Engineer: The target is the nitrogen fixation protein NIFU from Mycoplasmatota, possibly just one domain of it: MHFNQNEAREIVMKHYMNPENKKNLNEATDTQSFFSTSCADKLVLKRKWKGDLLDEVSFDGHGCAIFLASTDIFLNLIKNKNKDEIARIKEIYTKFVKQENLTEEEISSLGELWVFFNVKTHLNRVNCALLISESILK

The starting design is a 79-residue minibinder: NKLREKIKERAFEYIKAYLNYFNDDISKEEKEAIINEVIEAFLNGKEISAENMSPRVKKVKEDLKIIKLILKKTVKQLQ

In silico complex, binder last:
């Protein structure tokens, strides 16, 4: 599958400059902070769980553009999904970022996360891209 | 003026983030010099092209279209 590099750059910058999910969440049932092991990224995650269902979610924090954009895009994809669905998306996204084999259906399920197709060329960017998926179910 | 300085500061942050991710073969110092030169040209209404600016700007020639877009969006964001 061929990925358009210019389209990816525009989508990343869109989510970095004007994130949809970087906001306060008044009715959060939990607030938790996560940190990257290899860079200065800080994620503050606010979630409203209704049983297994992620009813509402938002984030705050600071870090590189890859961290901020991947967080915003990932949250768009996993809103209103249950923990099993989120775990499946996390598994597929982890394989994608690490450039492991995936079917076209699996790649399609990632939505805009395809823009991170080339982060493995820089190991520190892999950690930035995966912080949200590693954190969301904790 | 305060708006001009706020635009410079915000645009510098955004363009640096863009180049750090999409163009990592430029040193930190040269990257910052290029960014400041391009921002000043934009704010002064000057043409932004590799041919009309200092030689170092050639290193980001392929990025100039997106850099200009970032600058325009930054101005709109802060108005």
């Amino acid at each position: 599958m061929h990925f358009n590099q210019n389209e990816a750059r525009e989508i990343v910058m869109k989510h970095y400059m004007n994130p949809e999910n970087k906001k306060n969440l008044n009715e959060a049932t939990d607030t938790q902070s996560f940190f990257s092991t290899s860079c200065a990224d800080k994620l503050v995650l606010k979630r409203k769980w209704k049983g297994d269902l992620l009813d509402e979610v938002s984030f705050d924090g600071h870090g590189c553009a890859i961290f901020l954009a991947s967080t915003d895009i990932f949250l768009n994809l996993i809103k209103n999904k249950n923990k099993d669905e989120i775990a499946r998306i996390k598994e597929i996204y982890t394989k994608f970022v690490k450039q492991e084999n995936l079917t076209e259906e699996e790649i399609s399920s990632l939505g805009e996360l395809w823009v991170f197709f080339n982060v493995k060329t820089h190991l520190n960017r892999v950690n930035c891209a995966l912080l949200i998926s590693e954190s969301i179910l904790k | 003026n305060k708006l001009r300085e706020k635009i410079k500061e915000r645009a510098f942050e955004y363009i640096k983030a863009y180049l750090n991710y999409f163009n990592d073969d430029i040193s930190k110092e040269e990257k910052e010099a290029i960014i400041n030169e391009v921002i000043e040209a934009f704010l002064n209404g000057k043409e932004i092209s590799a041919e009309n600016m200092s030689p170092r700007v050639k290193k980001v020639k392929e990025d100039l279209k997106i850099i200009k877009l970032i600058l325009k969006k930054t101005v709109k964001q802060l108005q």

Where do they meet?

Analyst: The structures and binding effects discussed here are all inferred by computation, not observed. The site centers on a helical stretch of the target that includes R9, V12, M13, Y16 and M17, with the target's I66, H122 and R125 nearby. The binder faces it with helix 1, the following loop and helix 3. Each variant is made from the best design so far, the template, and compared with it.

Engineer: What does D24->N do, in the binder's loop?

Analyst: Predicted affinity is about the same, so the template stays. Aspartate and asparagine both hydrogen-bond to the target's H122, which suggests that this contact does not need a negative charge.

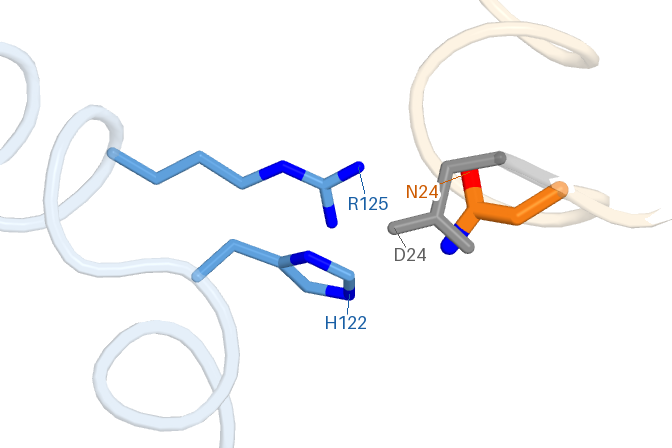
D24->N near the target's H122 and R125, with the old side chain gray, the new one orange and target residues blue. These views use one predicted model apiece and draw its polar contacts as dashes; some don't hold up in repeat predictions, and the text doesn't count them.

Engineer: And N20->Q, in helix 1?

Analyst: It ranks far worse and is dropped. The binder's N20 makes a backbone hydrogen bond with the target's R125. Glutamine keeps the amide and adds only a methylene, yet the variant cannot be placed reliably on the target. The contacts do not explain so large an effect.

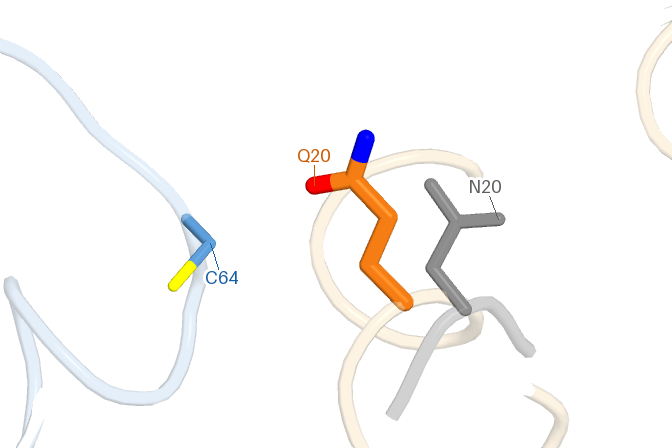
N20->Q, shown with the target's C64.

Engineer: What about Y18->H together with F22->Y, both in helix 1?

Analyst: The pair is predicted to impair binding. In the template, Y18 hydrogen-bonds to the target's R9 and lies against R9 and M13, while F22 covers the target's R9 and V12. The variant's binding geometry is uncertain. A smaller ring at 18 or an added hydroxyl at 22 could disturb this patch, but their effects cannot be separated.

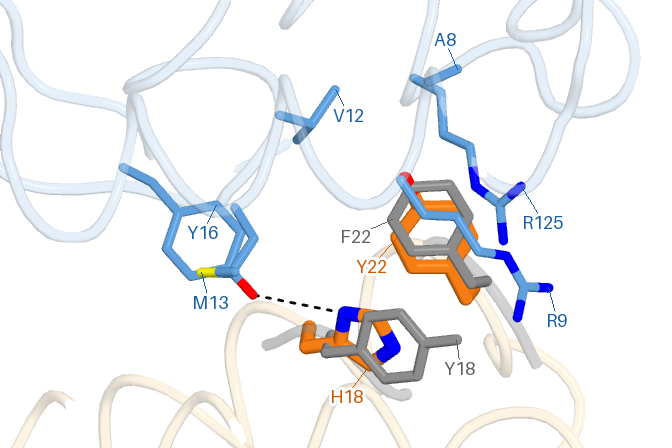
Y18->H and F22->Y, with the target's R9, V12, M13 and Y16.

Engineer: How does reversing the loop's charge with D24->K fare?

Analyst: It is predicted to be tolerated, without displacing the template. Lysine gives up the hydrogen bond to the target's H122 and rests against its L123. The binder's N20 and Y21 lose their backbone hydrogen bonds to the target's R125, while binder L69 reaches target E10. This edge of the interface seems able to trade contacts.

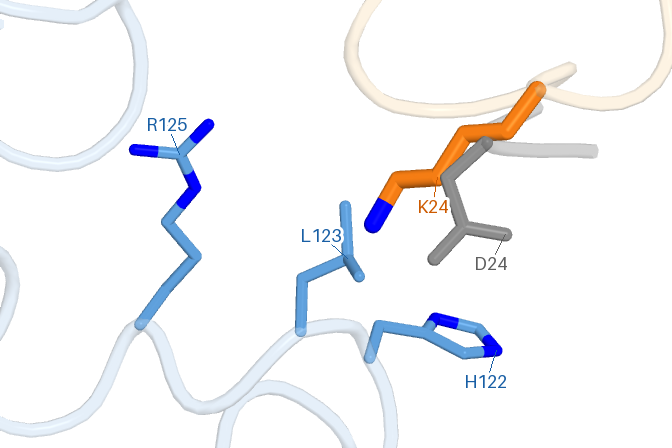
D24->K beside the target's H122, L123 and R125.

Engineer: What happens with D63->M, in helix 3?

Analyst: Predicted affinity is far lower. The binder's D63 forms a salt bridge with the target's R9, which neutral methionine cannot do, and no dependable binding arrangement emerges. The likely lesson is that this arginine, flanked by the binder's hydrophobic side chains, needs a countercharge.

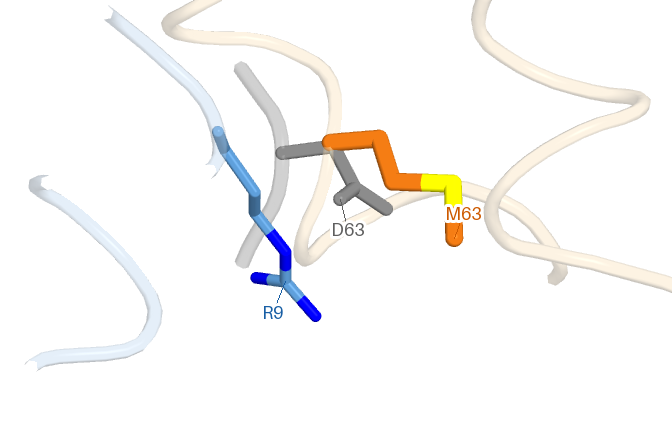
D63->M next to the target's R9.

Engineer: Suppose helix 1 takes Y21->F and F22->E.

Analyst: That variant comes out behind in the prediction. Y21 lies against the target's I66, V119 and R125; phenylalanine retains only the I66 contact and the backbone hydrogen bond to R125. E22 gains a salt bridge with the target's R9 and a hydrogen bond to its Q5, but loses the V12 contact that F22 has. The polar gains may not repay the lost nonpolar contact, though either replacement could be responsible.

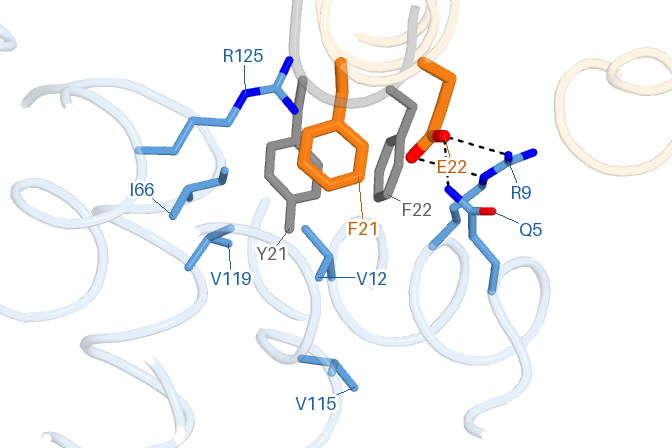
Y21->F and F22->E, with the target's Q5, R9, V12, I66, V119 and R125.

Engineer: And F22->M with I66->F, one in each of the two helices?

Analyst: Together they rank worse. The binder's F22 and I66 both lean on the target's R9, and after the change it is unclear how the binder sits. Both new residues are hydrophobic, so shape may matter around this arginine, but neither can be singled out.

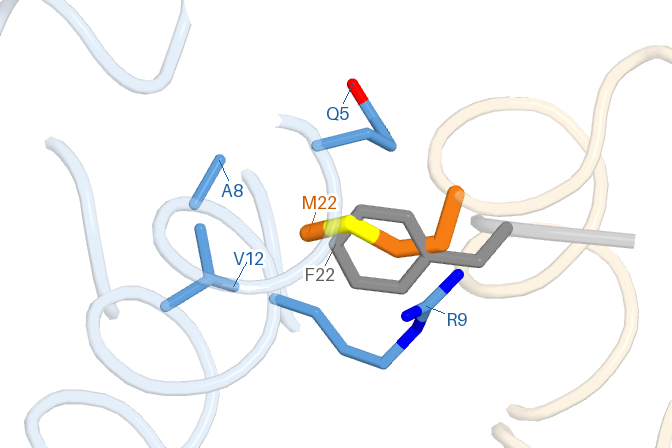
F22->M, with the target's Q5, A8, R9 and V12.

Engineer: What does D24->P do to the loop?

Analyst: It is predicted to be damaging. Proline still touches the target's H122 but loses the hydrogen bond. Further away, binder Y18 loses its hydrogen bond to target R9 and its contact with M13, and binder I66 leaves R9. New contacts from binder Y14 to the target's Y16 backbone and from binder L69 to target M13 apparently do not compensate. Since asparagine and lysine are tolerated here, proline's constrained backbone is a plausible cause.

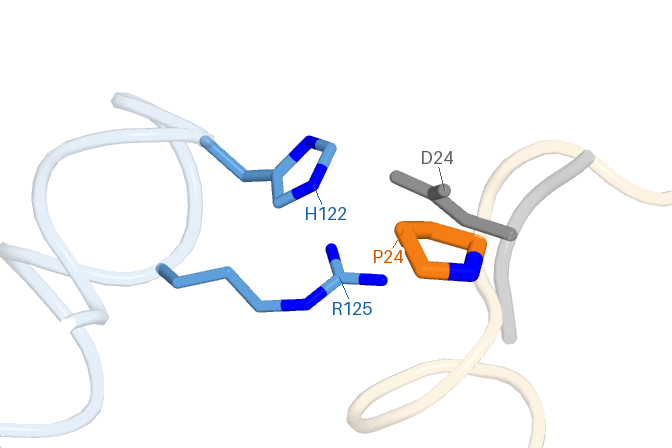
D24->P near the target's H122 and R125.

Engineer: How about E13->R in helix 1 with I70->T in helix 3?

Analyst: The ranking hardly moves, and the template stands. The binder does shift, however. Its residue 13 goes from grazing the target's Y16 to grazing A40. T70 hydrogen-bonds to target Y16, whereas I70 nestles against the target's M13 and M17. Binder Y14 moves from the target's Y16 and M17 to its G63 and C64, binder A17 leaves Y16, and binder Y21 finds target N118. This looks like an alternative fit with no predicted advantage.

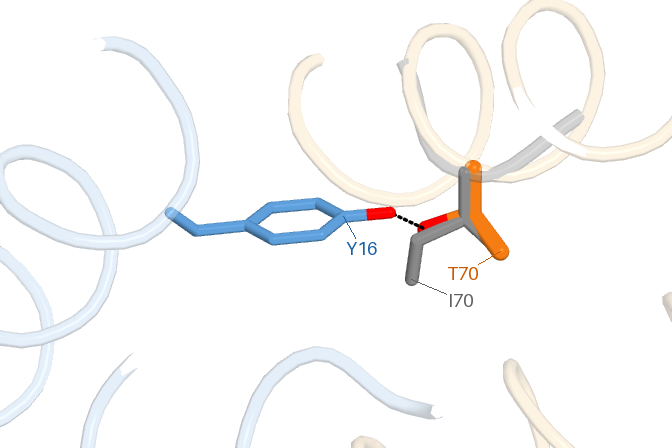
I70->T by the target's Y16, with the old binder laid onto the new pose.

Engineer: What comes of K65->R and K73->M, both in helix 3?

Analyst: Predicted affinity is far higher, and this becomes the template. K65 has no lasting contact with the target, while R65 forms a salt bridge with its E10. M73 keeps the contact with target M17 and adds K14. Methionine plausibly suits the nonpolar parts of these side chains, and it removes a positive charge near the target's lysine. Binder L69 also reaches target E10, and binder Y21 leaves target V119. The credit belongs to the pair.

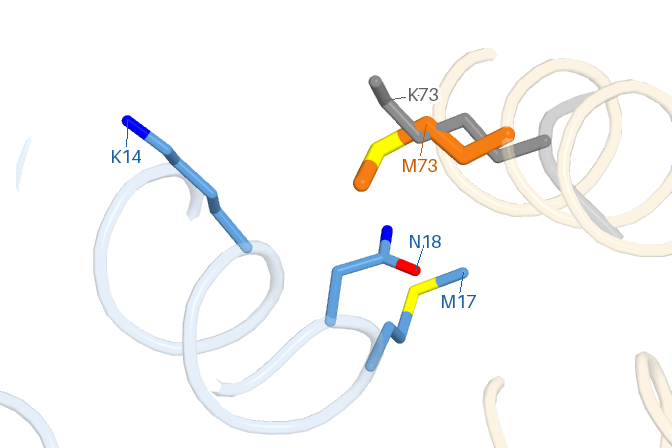
K73->M, with the target's K14, M17 and N18.

Engineer: On that template, what do Y14->F and I66->V do?

Analyst: They leave the prediction about level and are not kept. Binder F14 lies against the target's Y16 and M17 just as tyrosine does, so the hydroxyl seems dispensable. The smaller V66 only brushes the target's R9, E10 and neighbors, where isoleucine makes fuller contact with those two. Binder F22 gains a backbone hydrogen bond with target R9, and binder Y21 loses the target's I66.

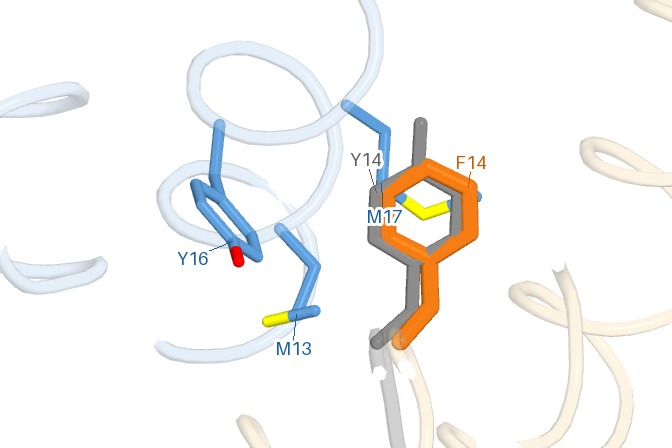
Y14->F, with the target's M13, Y16 and M17.

Engineer: And F22->Y combined with R65->K?

Analyst: Predicted affinity is essentially unchanged, so the template holds. Y22 stays on the target's R9 but loses V12. Returning to K65 removes the salt bridge with target E10, and binder D24 loses its bond to target H122. That these losses cost so little hints that M73 supplies much of the earlier gain, although the simultaneous change at 22 leaves this unproven.

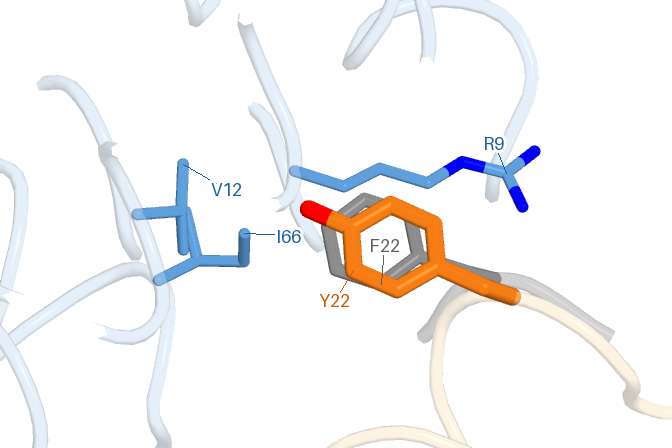
F22->Y beside the target's R9, V12 and I66.

Engineer: What about L69->F alone, in helix 3?

Analyst: It ranks about the same and is not adopted. Leucine and phenylalanine both rest against the target's E10, while the binder's I66 loses contact with target R9. The larger ring finds no additional partner.

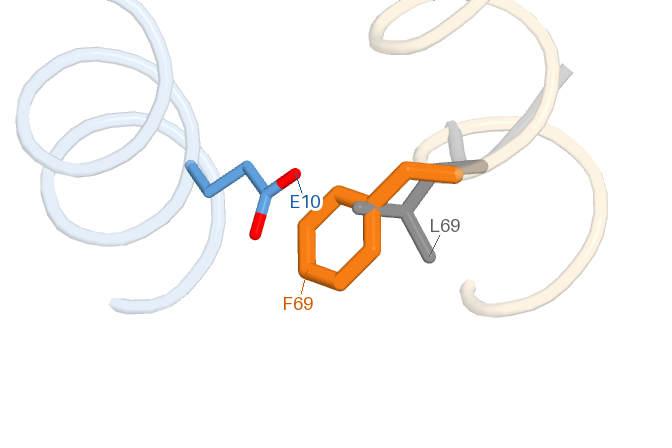
L69->F against the target's E10.

Engineer: And if I66->V and L69->F come together?

Analyst: The combination is predicted to improve binding and becomes the template. V66 touches the target's R9 and E10, as isoleucine does, and F69 stays on E10. Binder R65 gains contact with target N6, while binder Y21 loses the target's I66. Neither replacement helps in its earlier variant, so the benefit seems to be joint. They sit about a helical turn apart, and the smaller valine may make room for the ring.

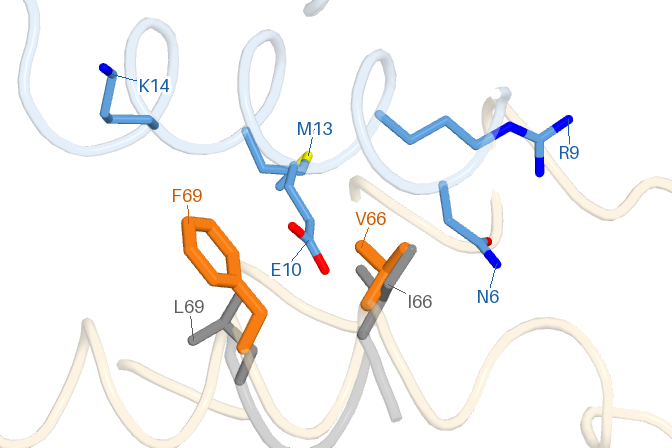
I66->V and L69->F, with the target's N6, R9, E10, M13 and K14.

Engineer: What happens with F22->D and F69->K?

Analyst: This variant comes out far behind in the prediction. Both new residues form salt bridges, D22 with the target's R9 and K69 with its E10. But F22's contacts with the target's R9 and I66 go, as does the ring against E10. Binder Y21 moves from the target's C64 and A65 to its R9 and V12, binder R65 leaves target N6, and binder N20 regains its backbone bond to target R125. Charged groups are costly to strip of water, which may explain why they substitute poorly for these rings. The blame cannot be divided.

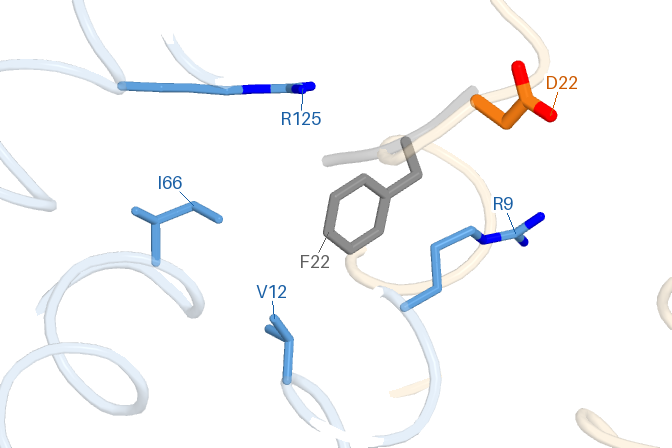
F22->D, with the target's R9, V12, I66 and R125.

Engineer: What does Y21->A do, in helix 1?

Analyst: It is predicted to be advantageous and is carried forward. In the template, tyrosine lies against the target's C64 and A65. Alanine touches the target's I66 instead and keeps the backbone hydrogen bond to R125, which needs no large side chain. The ring changes partners repeatedly across the variants, so it may never fit comfortably, whereas a methyl group may let the helix settle.

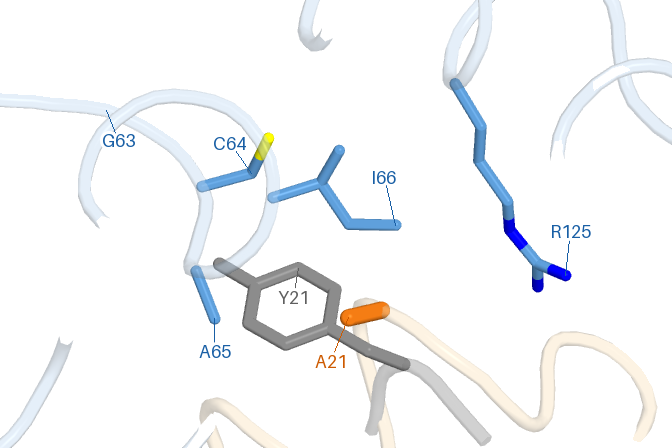
Y21->A, with the target's G63, C64, A65, I66 and R125.

Engineer: Which design is best overall?

Analyst: That last variant, with Y21->A, K65->R, I66->V, L69->F and K73->M. It ranks far better than the start, and its interface is predicted with confidence. Its sequence is: NKLREKIKERAFEYIKAYLNAFNDDISKEEKEAIINEVIEAFLNGKEISAENMSPRVKKVKEDLRVIKFILKMTVKQLQ

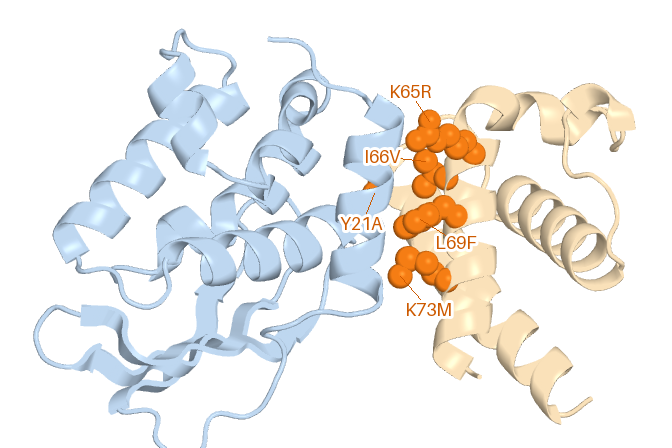
The final complex, with the target pale blue, the binder pale orange and the side chains that differ from the start as orange spheres.

Engineer: So what does this target want from a binder?

Analyst: The predictions favor surrounding the target's R9 with an acid at binder position 63 and aromatic rings at 18 and 22. They favor nonpolar cover for the target's M13, Y16 and M17, supplied by binder Y14, A17, Y18, I70 and M73, with M73 also reaching target K14. Near the target's E10, binder V66 and F69 do best as a pair, and R65 adds a salt bridge that may be dispensable. Position 21 does well with alanine, its backbone bonding to target R125, while position 24 accepts varied polar residues.

The predictions disfavor methionine in place of the acid at 63, glutamine at 20 and proline at 24. They also argue against exchanging the rings at 22 and 69 for charges, even when new salt bridges form, though that evidence comes only from paired replacements.